The target is a metallopeptidase family protein from Verrucomicrobiota.

Target sequence: MRLPKYDWPKLERIAGTVVKACLDDLPDEIRDQAGKVTCLYRHYHPNAPHVDPEAMYMLGEYISYGEDSGSIDESGVIALYLGAIAWYCEDEDFVFEDEVQTTFLHELGHHFGWDEEEVEERGL

Starting antibody Fv, numbered sequentially along each chain: VH: QVQLQESGPGLVKPSETLSLTCTVSGFSISGAYWSWIRQPPGKGLEWIGYIRHGRPAVFHSPLKSRVTISVDTSKNQFSLKLSSVTAADTAVYYCAKLGTYDGNSYYFRNYFDYWGQGTLVTVSS VL: DIQMTQSPSSLSASVGDRVTITCRASENIDGFLAWYQQKQGKAPKLLLYATSKLEDGVPSRFSGSGSGTDYTLTISSLQPEDFATYFCQHGVKNTATFGQGTKLEIK

Backbone model:
Amino acid sequence: MRLPKYDWPKLERIAGTVVKACLDDLPDEIRDQAGKVTCLYRHYHPNAPHVDPEAMYMLGEYISYGEDSGSIDESGVIALYLGAIAWYCEDEDFVFEDEVQTTFLHELGHHFGWDEEEVEERGL
Amino acid sequence: QVQLQESGPGLVKPSETLSLTCTVSGFSISGAYWSWIRQPPGKGLEWIGYIRHGRPAVFHSPLKSRVTISVDTSKNQFSLKLSSVTAADTAVYYCAKLGTYDGNSYYFRNYFDYWGQGTLVTVSS
Amino acid sequence: DIQMTQSPSSLSASVGDRVTITCRASENIDGFLAWYQQKQGKAPKLLLYATSKLEDGVPSRFSGSGSGTDYTLTISSLQPEDFATYFCQHGVKNTATFGQGTKLEIK
């Protein structure tokens, strides 16, 4: 099985623009804390496709560092899997930027410990 | 926990529009993709389509011209309309949730992790 | 369109038997396959996804394997509550199609 290939520099530039717009649109109260999250733009999850075939469907992942260890740094990493997002969006009915936004905000909610309802209540 | 409940008329006349609503509790309708699936009596399952709030619906190709799926966030519901029904549309109709996350990971999945109990719709004169 | 063909269409077995149900896709589905159990008069229940991953709460006697176009559901020791119809389903990008089902009856 072969993973689809894309114009990775183009997708990364688009995704970076979307992520910046998401952060700029956040309420002032949480913007500084949200800015502490590192966003990684990856092609696919490293387990795709051979170790875990479903990892080809993984659009994003939140990785927490130190939240449970008692560290004073409340940092985390959001990985966006741009190949999976683009592959999902190959149909003209889906827009890559919209799916990047959805994935990023979902994972950002994990940084704050929010469920999907709490994310919606806070305006995404 | 996530619960889905179908509602709507159990009898629809030929050539009219079948209309069903799925009420979701225990999960925000905006946070996932939602699907309609049907099963004619004694037969297999047929996927109808899915929708996420704010995105175009995706439909099973043979049904696409007759199907509308929509979301009402204020009621935490999504709905199905199937126009120009015939006896072939008699089925149990299920609403279902697509799996969208597993712990800290967000997936797009075409697997159905939660289902409603189903509602029989009969198309008859 | 990817078609899913299950075999057998129906099957009789005794409690304690090892049961195998197969599912064949008309083209490679890269392991994007789920299995569902449907008891009489009930909604389907997800058993396995991604070929072999067990949904929470599903007994370990259920297992899945396969690759490419050929997939298998195995029940290692049949229990009375396993009497049901079983469906495979592919979940390849933007589509979903179910197999026609395998009805499992107690002998």

All structures here were computed, and each gain or loss in binding is a model's prediction rather than a measurement.

The first variant combined heavy-chain Y107I with light-chain K93W, and it was predicted to be damaging. Heavy-chain Tyr107 had rested against the target's Glu54, Tyr57 and Met58. Light-chain Lys93 had touched target Trp87, formed a salt bridge with Glu90 and hydrogen-bonded through its backbone to Tyr57. The variant could not be placed reliably on the target, and neither change could be blamed alone.

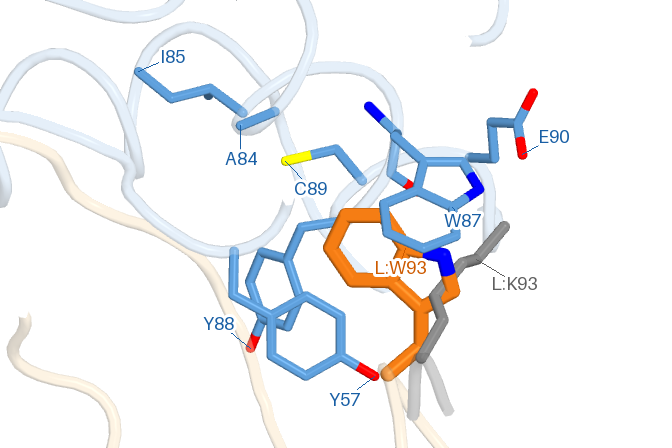
Light-chain K93W laid onto the earlier pose, with the old side chain gray, the new one orange, and target residues including Tyr57, Trp87 and Glu90 blue. Each close-up shows one of several predicted models, with close polar atoms joined by dashes; only those that persist from model to model count as bonds in the text.

Heavy-chain N104G, again made on the starting design, was predicted to be damaging too. This CDR-H3 asparagine had lain against target Tyr62, their backbones hydrogen-bonded. No dependable pose emerged, but glycine may have removed that packing and loosened the loop.

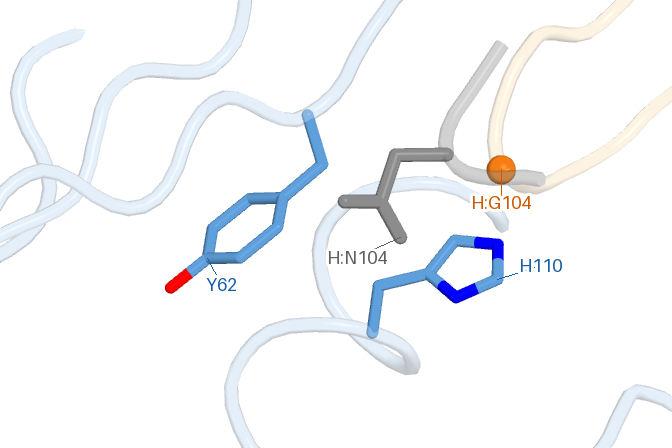
Heavy-chain N104G beside target Tyr62 and His110.

Next came heavy-chain S28K and G31L, a pair predicted to be damaging. In CDR-H1, Ser28 had touched target Glu117 and hydrogen-bonded to Glu120, while Gly31 grazed Glu116. Lysine might seem suited to such an acidic patch, but the new pose was too uncertain to explain the result.

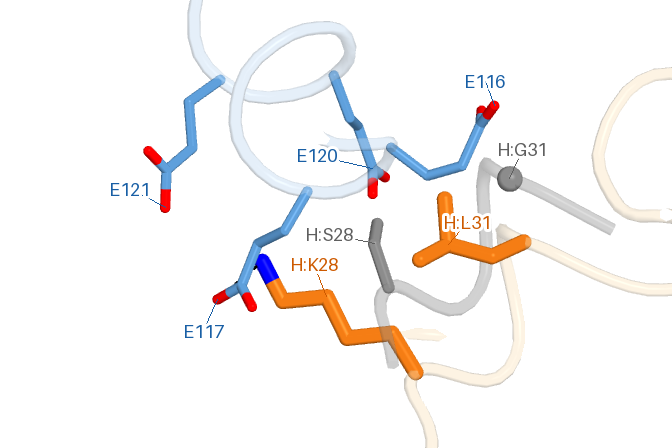
Heavy-chain S28K and G31L near target Glu116, Glu117 and Glu120.

For light-chain G91F, the prediction was again damaging. This CDR-L3 glycine had only brushed target Tyr57. There may have been too little room for a ring, though no trustworthy pose was available to show it.

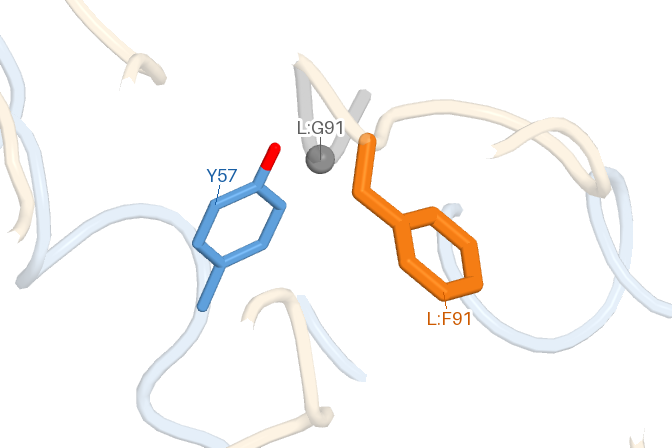
Light-chain G91F next to target Tyr57.

Heavy-chain R109Y and N110D together were predicted to be severely damaging. In CDR-H3, Arg109 had formed a salt bridge with target Glu54, whereas Asn110 had no lasting target contact. The variant's placement was unresolved, but removing a positive charge and adding a negative one plausibly suited this acidic region poorly.

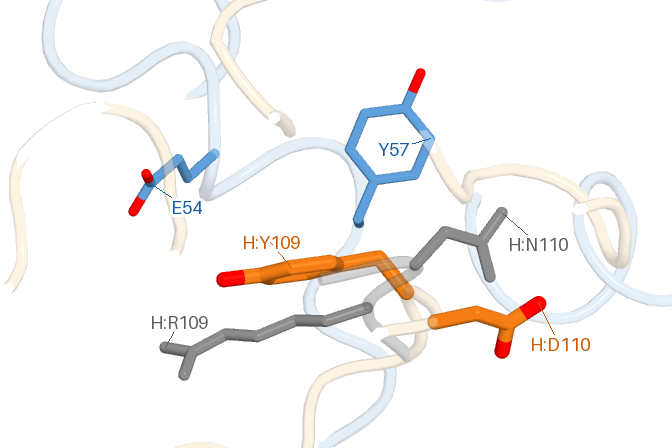
Heavy-chain R109Y and N110D with target Glu54 and Tyr57.

Light-chain N94F was also predicted to be severely damaging. The CDR-L3 asparagine had leaned on target Tyr88 and hydrogen-bonded to its backbone. Phenylalanine's side chain cannot make that bond, which offered a possible explanation in the absence of a reliable pose.

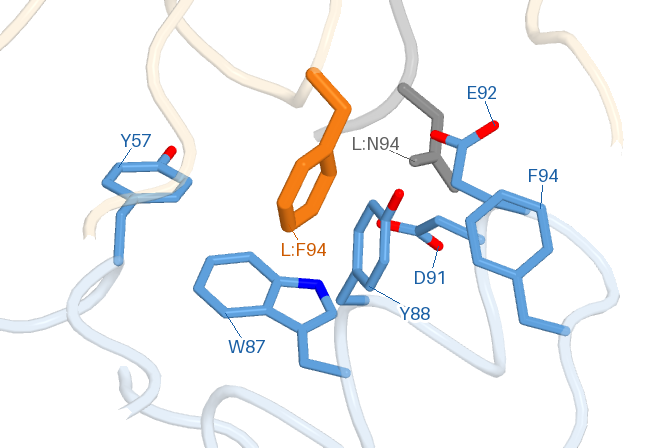
Light-chain N94F among target Tyr57, Tyr88 and Glu92.

A framework change, light-chain Y49E, was likewise predicted to be severely damaging. The tyrosine had sat against target Glu54. The new contacts could not be established, but two neighboring carboxylates would be expected to repel.

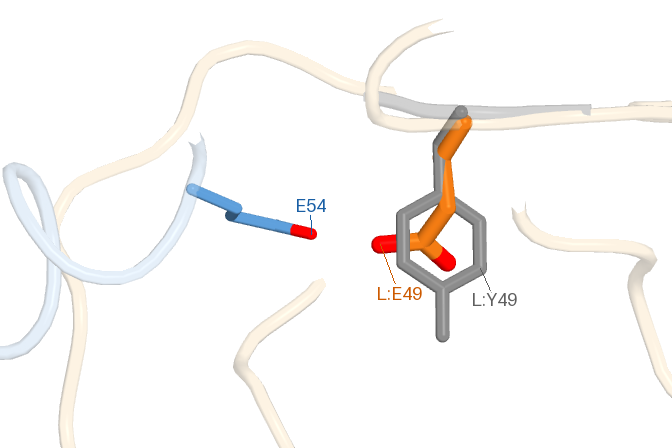
Light-chain Y49E laid onto the earlier pose, beside target Glu54.

Heavy-chain Y101N was predicted to be advantageous, and it replaced the starting design as the running best. Where the CDR-H3 tyrosine had packed against target His106, asparagine made a hydrogen bond to it. A smaller polar partner may have suited that histidine, even though heavy-chain Ser30 lost its hydrogen bond to target Glu120.

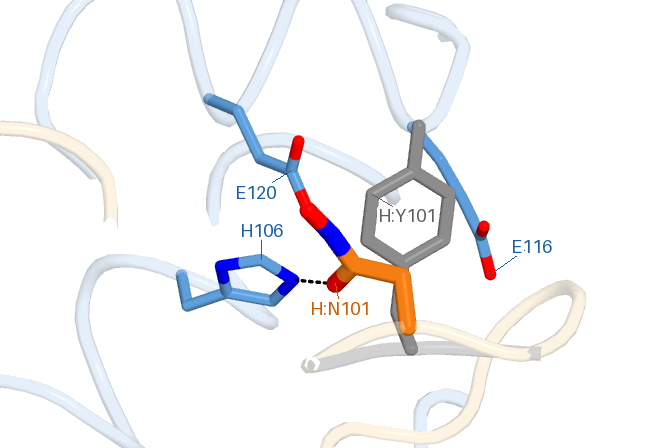
Heavy-chain Y101N with target His106, Glu116 and Glu120.

Added to that design, light-chain F32L was predicted to be advantageous and was carried forward. The CDR-L1 phenylalanine had touched target Pro53, Glu54 and Tyr57, and leucine kept Pro53 and Tyr57. Light-chain Lys93 also gained a hydrogen bond to the backbone of target Trp87. Perhaps the smaller hydrophobic side chain let neighboring loops settle more comfortably.

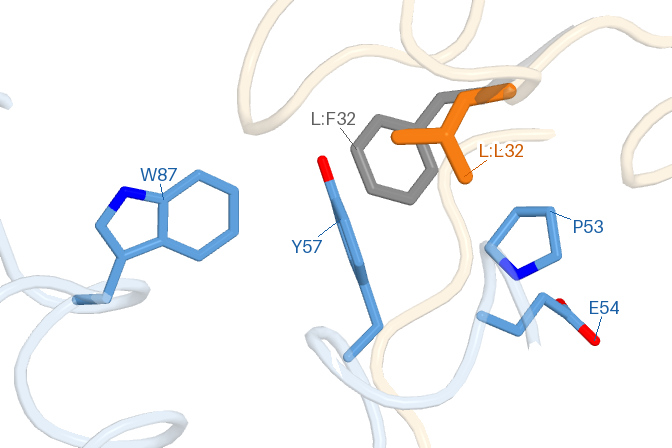
Light-chain F32L with target Pro53, Glu54, Tyr57 and Trp87.

Heavy-chain R109Y then returned alone and, against the new running best, was predicted to be severely damaging. Arginine's packing and salt bridge with target Glu54 disappeared, and tyrosine found no stable partner. Light-chain Tyr49 also lost Glu54, and heavy-chain Asn101 lost its bond to target His106. This suggested that the charge pair helped to hold the wider interface in place.

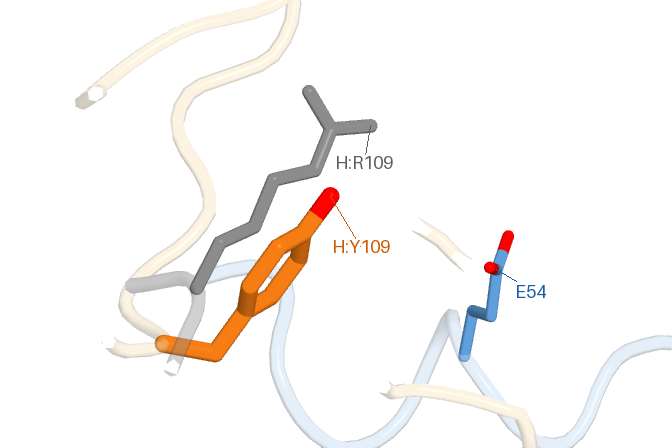
Heavy-chain R109Y beside target Glu54.

Light-chain K93I was predicted to be damaging. In the running best, lysine had formed salt bridges with target Glu90 and Asp91, along with hydrogen bonds to Tyr57 and Trp87. Isoleucine merely rested on target Tyr88, and light-chain Tyr49 and Ala50 lost touch with target Glu54. Hydrophobic contact apparently did not repay the lost polar network.

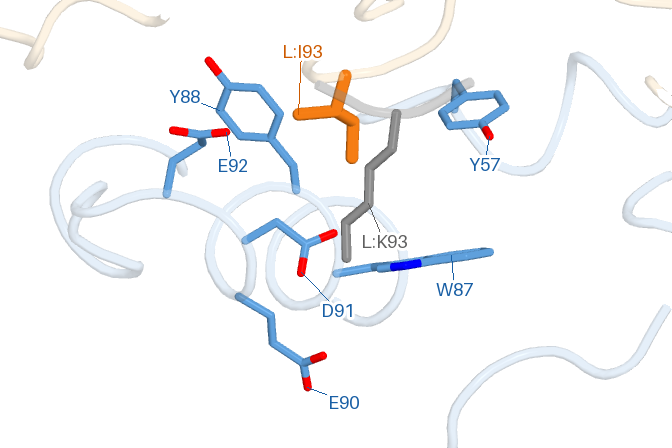
Light-chain K93I among target Trp87, Tyr88, Glu90 and Asp91.

With heavy-chain Y107P, the predicted effect was severely damaging. Tyrosine had lain against target Glu54 and Met58, whereas proline met Leu59 and Tyr88. Backbone pairing shifted as well: heavy-chain Asn104 lost its bond to target Tyr62, and heavy-chain Ser105 gained one to target Leu59. Proline's constrained backbone probably pushed CDR-H3 out of register with the target strand.

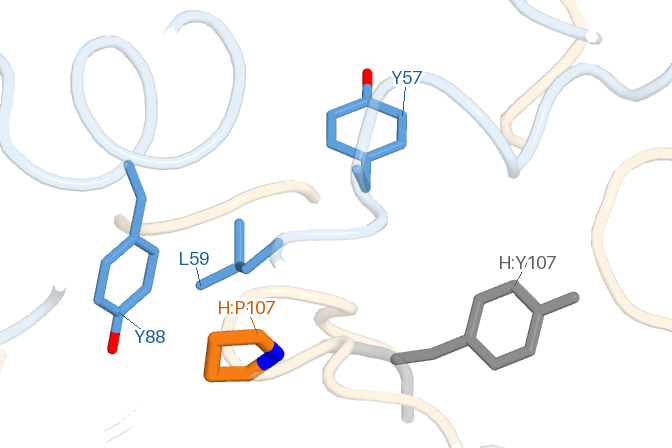
Heavy-chain Y107P, with the old binder laid onto the new pose, near target Tyr57, Leu59 and Tyr88.

At the same position, heavy-chain Y107R was predicted to be damaging. Arginine kept the contact with target Met58 and replaced the packing on Glu54 with a salt bridge. Those contacts looked reasonable and did not explain the loss, although the site may simply have favored a flat aromatic ring.

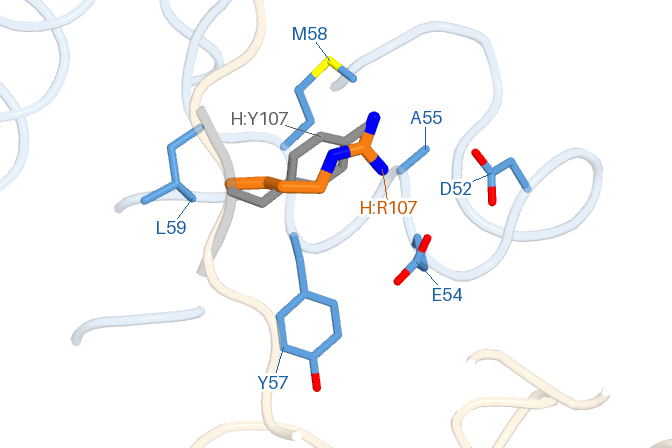
Heavy-chain Y107R with target Asp52, Glu54 and Met58.

Heavy-chain H53K combined with light-chain D30F was predicted to be advantageous, and both were kept. Heavy-chain position 53, in CDR-H2, made no persistent target contact before or after. Light-chain Asp30 had touched target Met1, whereas phenylalanine reached Pro49, Met56 and Trp87. Light-chain Leu32 and Val92 also gained contact with that tryptophan. This hydrophobic cluster may have outweighed the hydrogen bonds lost by heavy-chain Arg55 and Asn101, but neither change was tried alone, so the credit belonged to the pair.

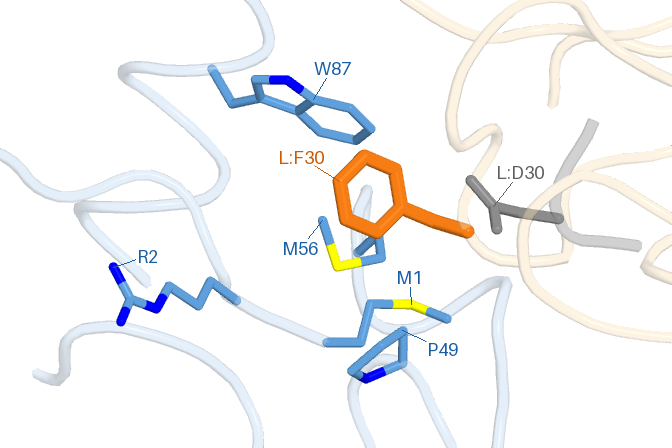
Light-chain D30F with target Met1, Pro49, Met56 and Trp87.

That variant was the overall best, carrying heavy-chain H53K and Y101N with light-chain D30F and F32L. Its predicted binding was far better than that of the starting design, with moderate confidence in the modelled interface.

Final sequence: VH: QVQLQESGPGLVKPSETLSLTCTVSGFSISGAYWSWIRQPPGKGLEWIGYIRKGRPAVFHSPLKSRVTISVDTSKNQFSLKLSSVTAADTAVYYCAKLGTNDGNSYYFRNYFDYWGQGTLVTVSS VL: DIQMTQSPSSLSASVGDRVTITCRASENIFGLLAWYQQKQGKAPKLLLYATSKLEDGVPSRFSGSGSGTDYTLTISSLQPEDFATYFCQHGVKNTATFGQGTKLEIK

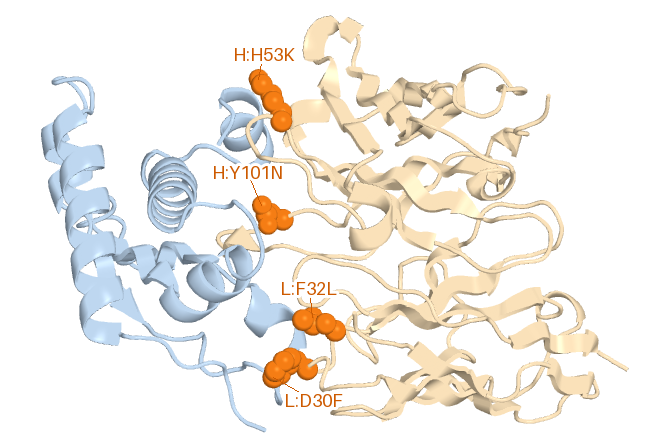
The whole final complex, with the target pale blue, the binder pale orange and side chains that differ from the start as orange spheres.

So what did this target want from a binder? The predictions favored a heavy-chain CDR-H3 that paired backbone to backbone with it: Asn104 with target Tyr62, Tyr106 with target Leu59 and Gly60, and Phe108 with target Tyr57. Around target Glu54, they favored a positive arginine at heavy-chain 109 and tyrosines at heavy-chain 107 and light-chain 49. Asparagine was preferred to tyrosine at heavy-chain 101, although its hydrogen bond did not survive into the final design.

On the light chain, the predictions favored lysine at 93, asparagine at 94, and hydrophobic side chains facing target Trp87: leucine at 32 and, as part of a paired change, phenylalanine at 30. They argued against glycine at heavy-chain 104, proline or arginine at heavy-chain 107, an acid facing target Glu54, and bulky hydrophobic replacements at light-chain 91, 93 and 94.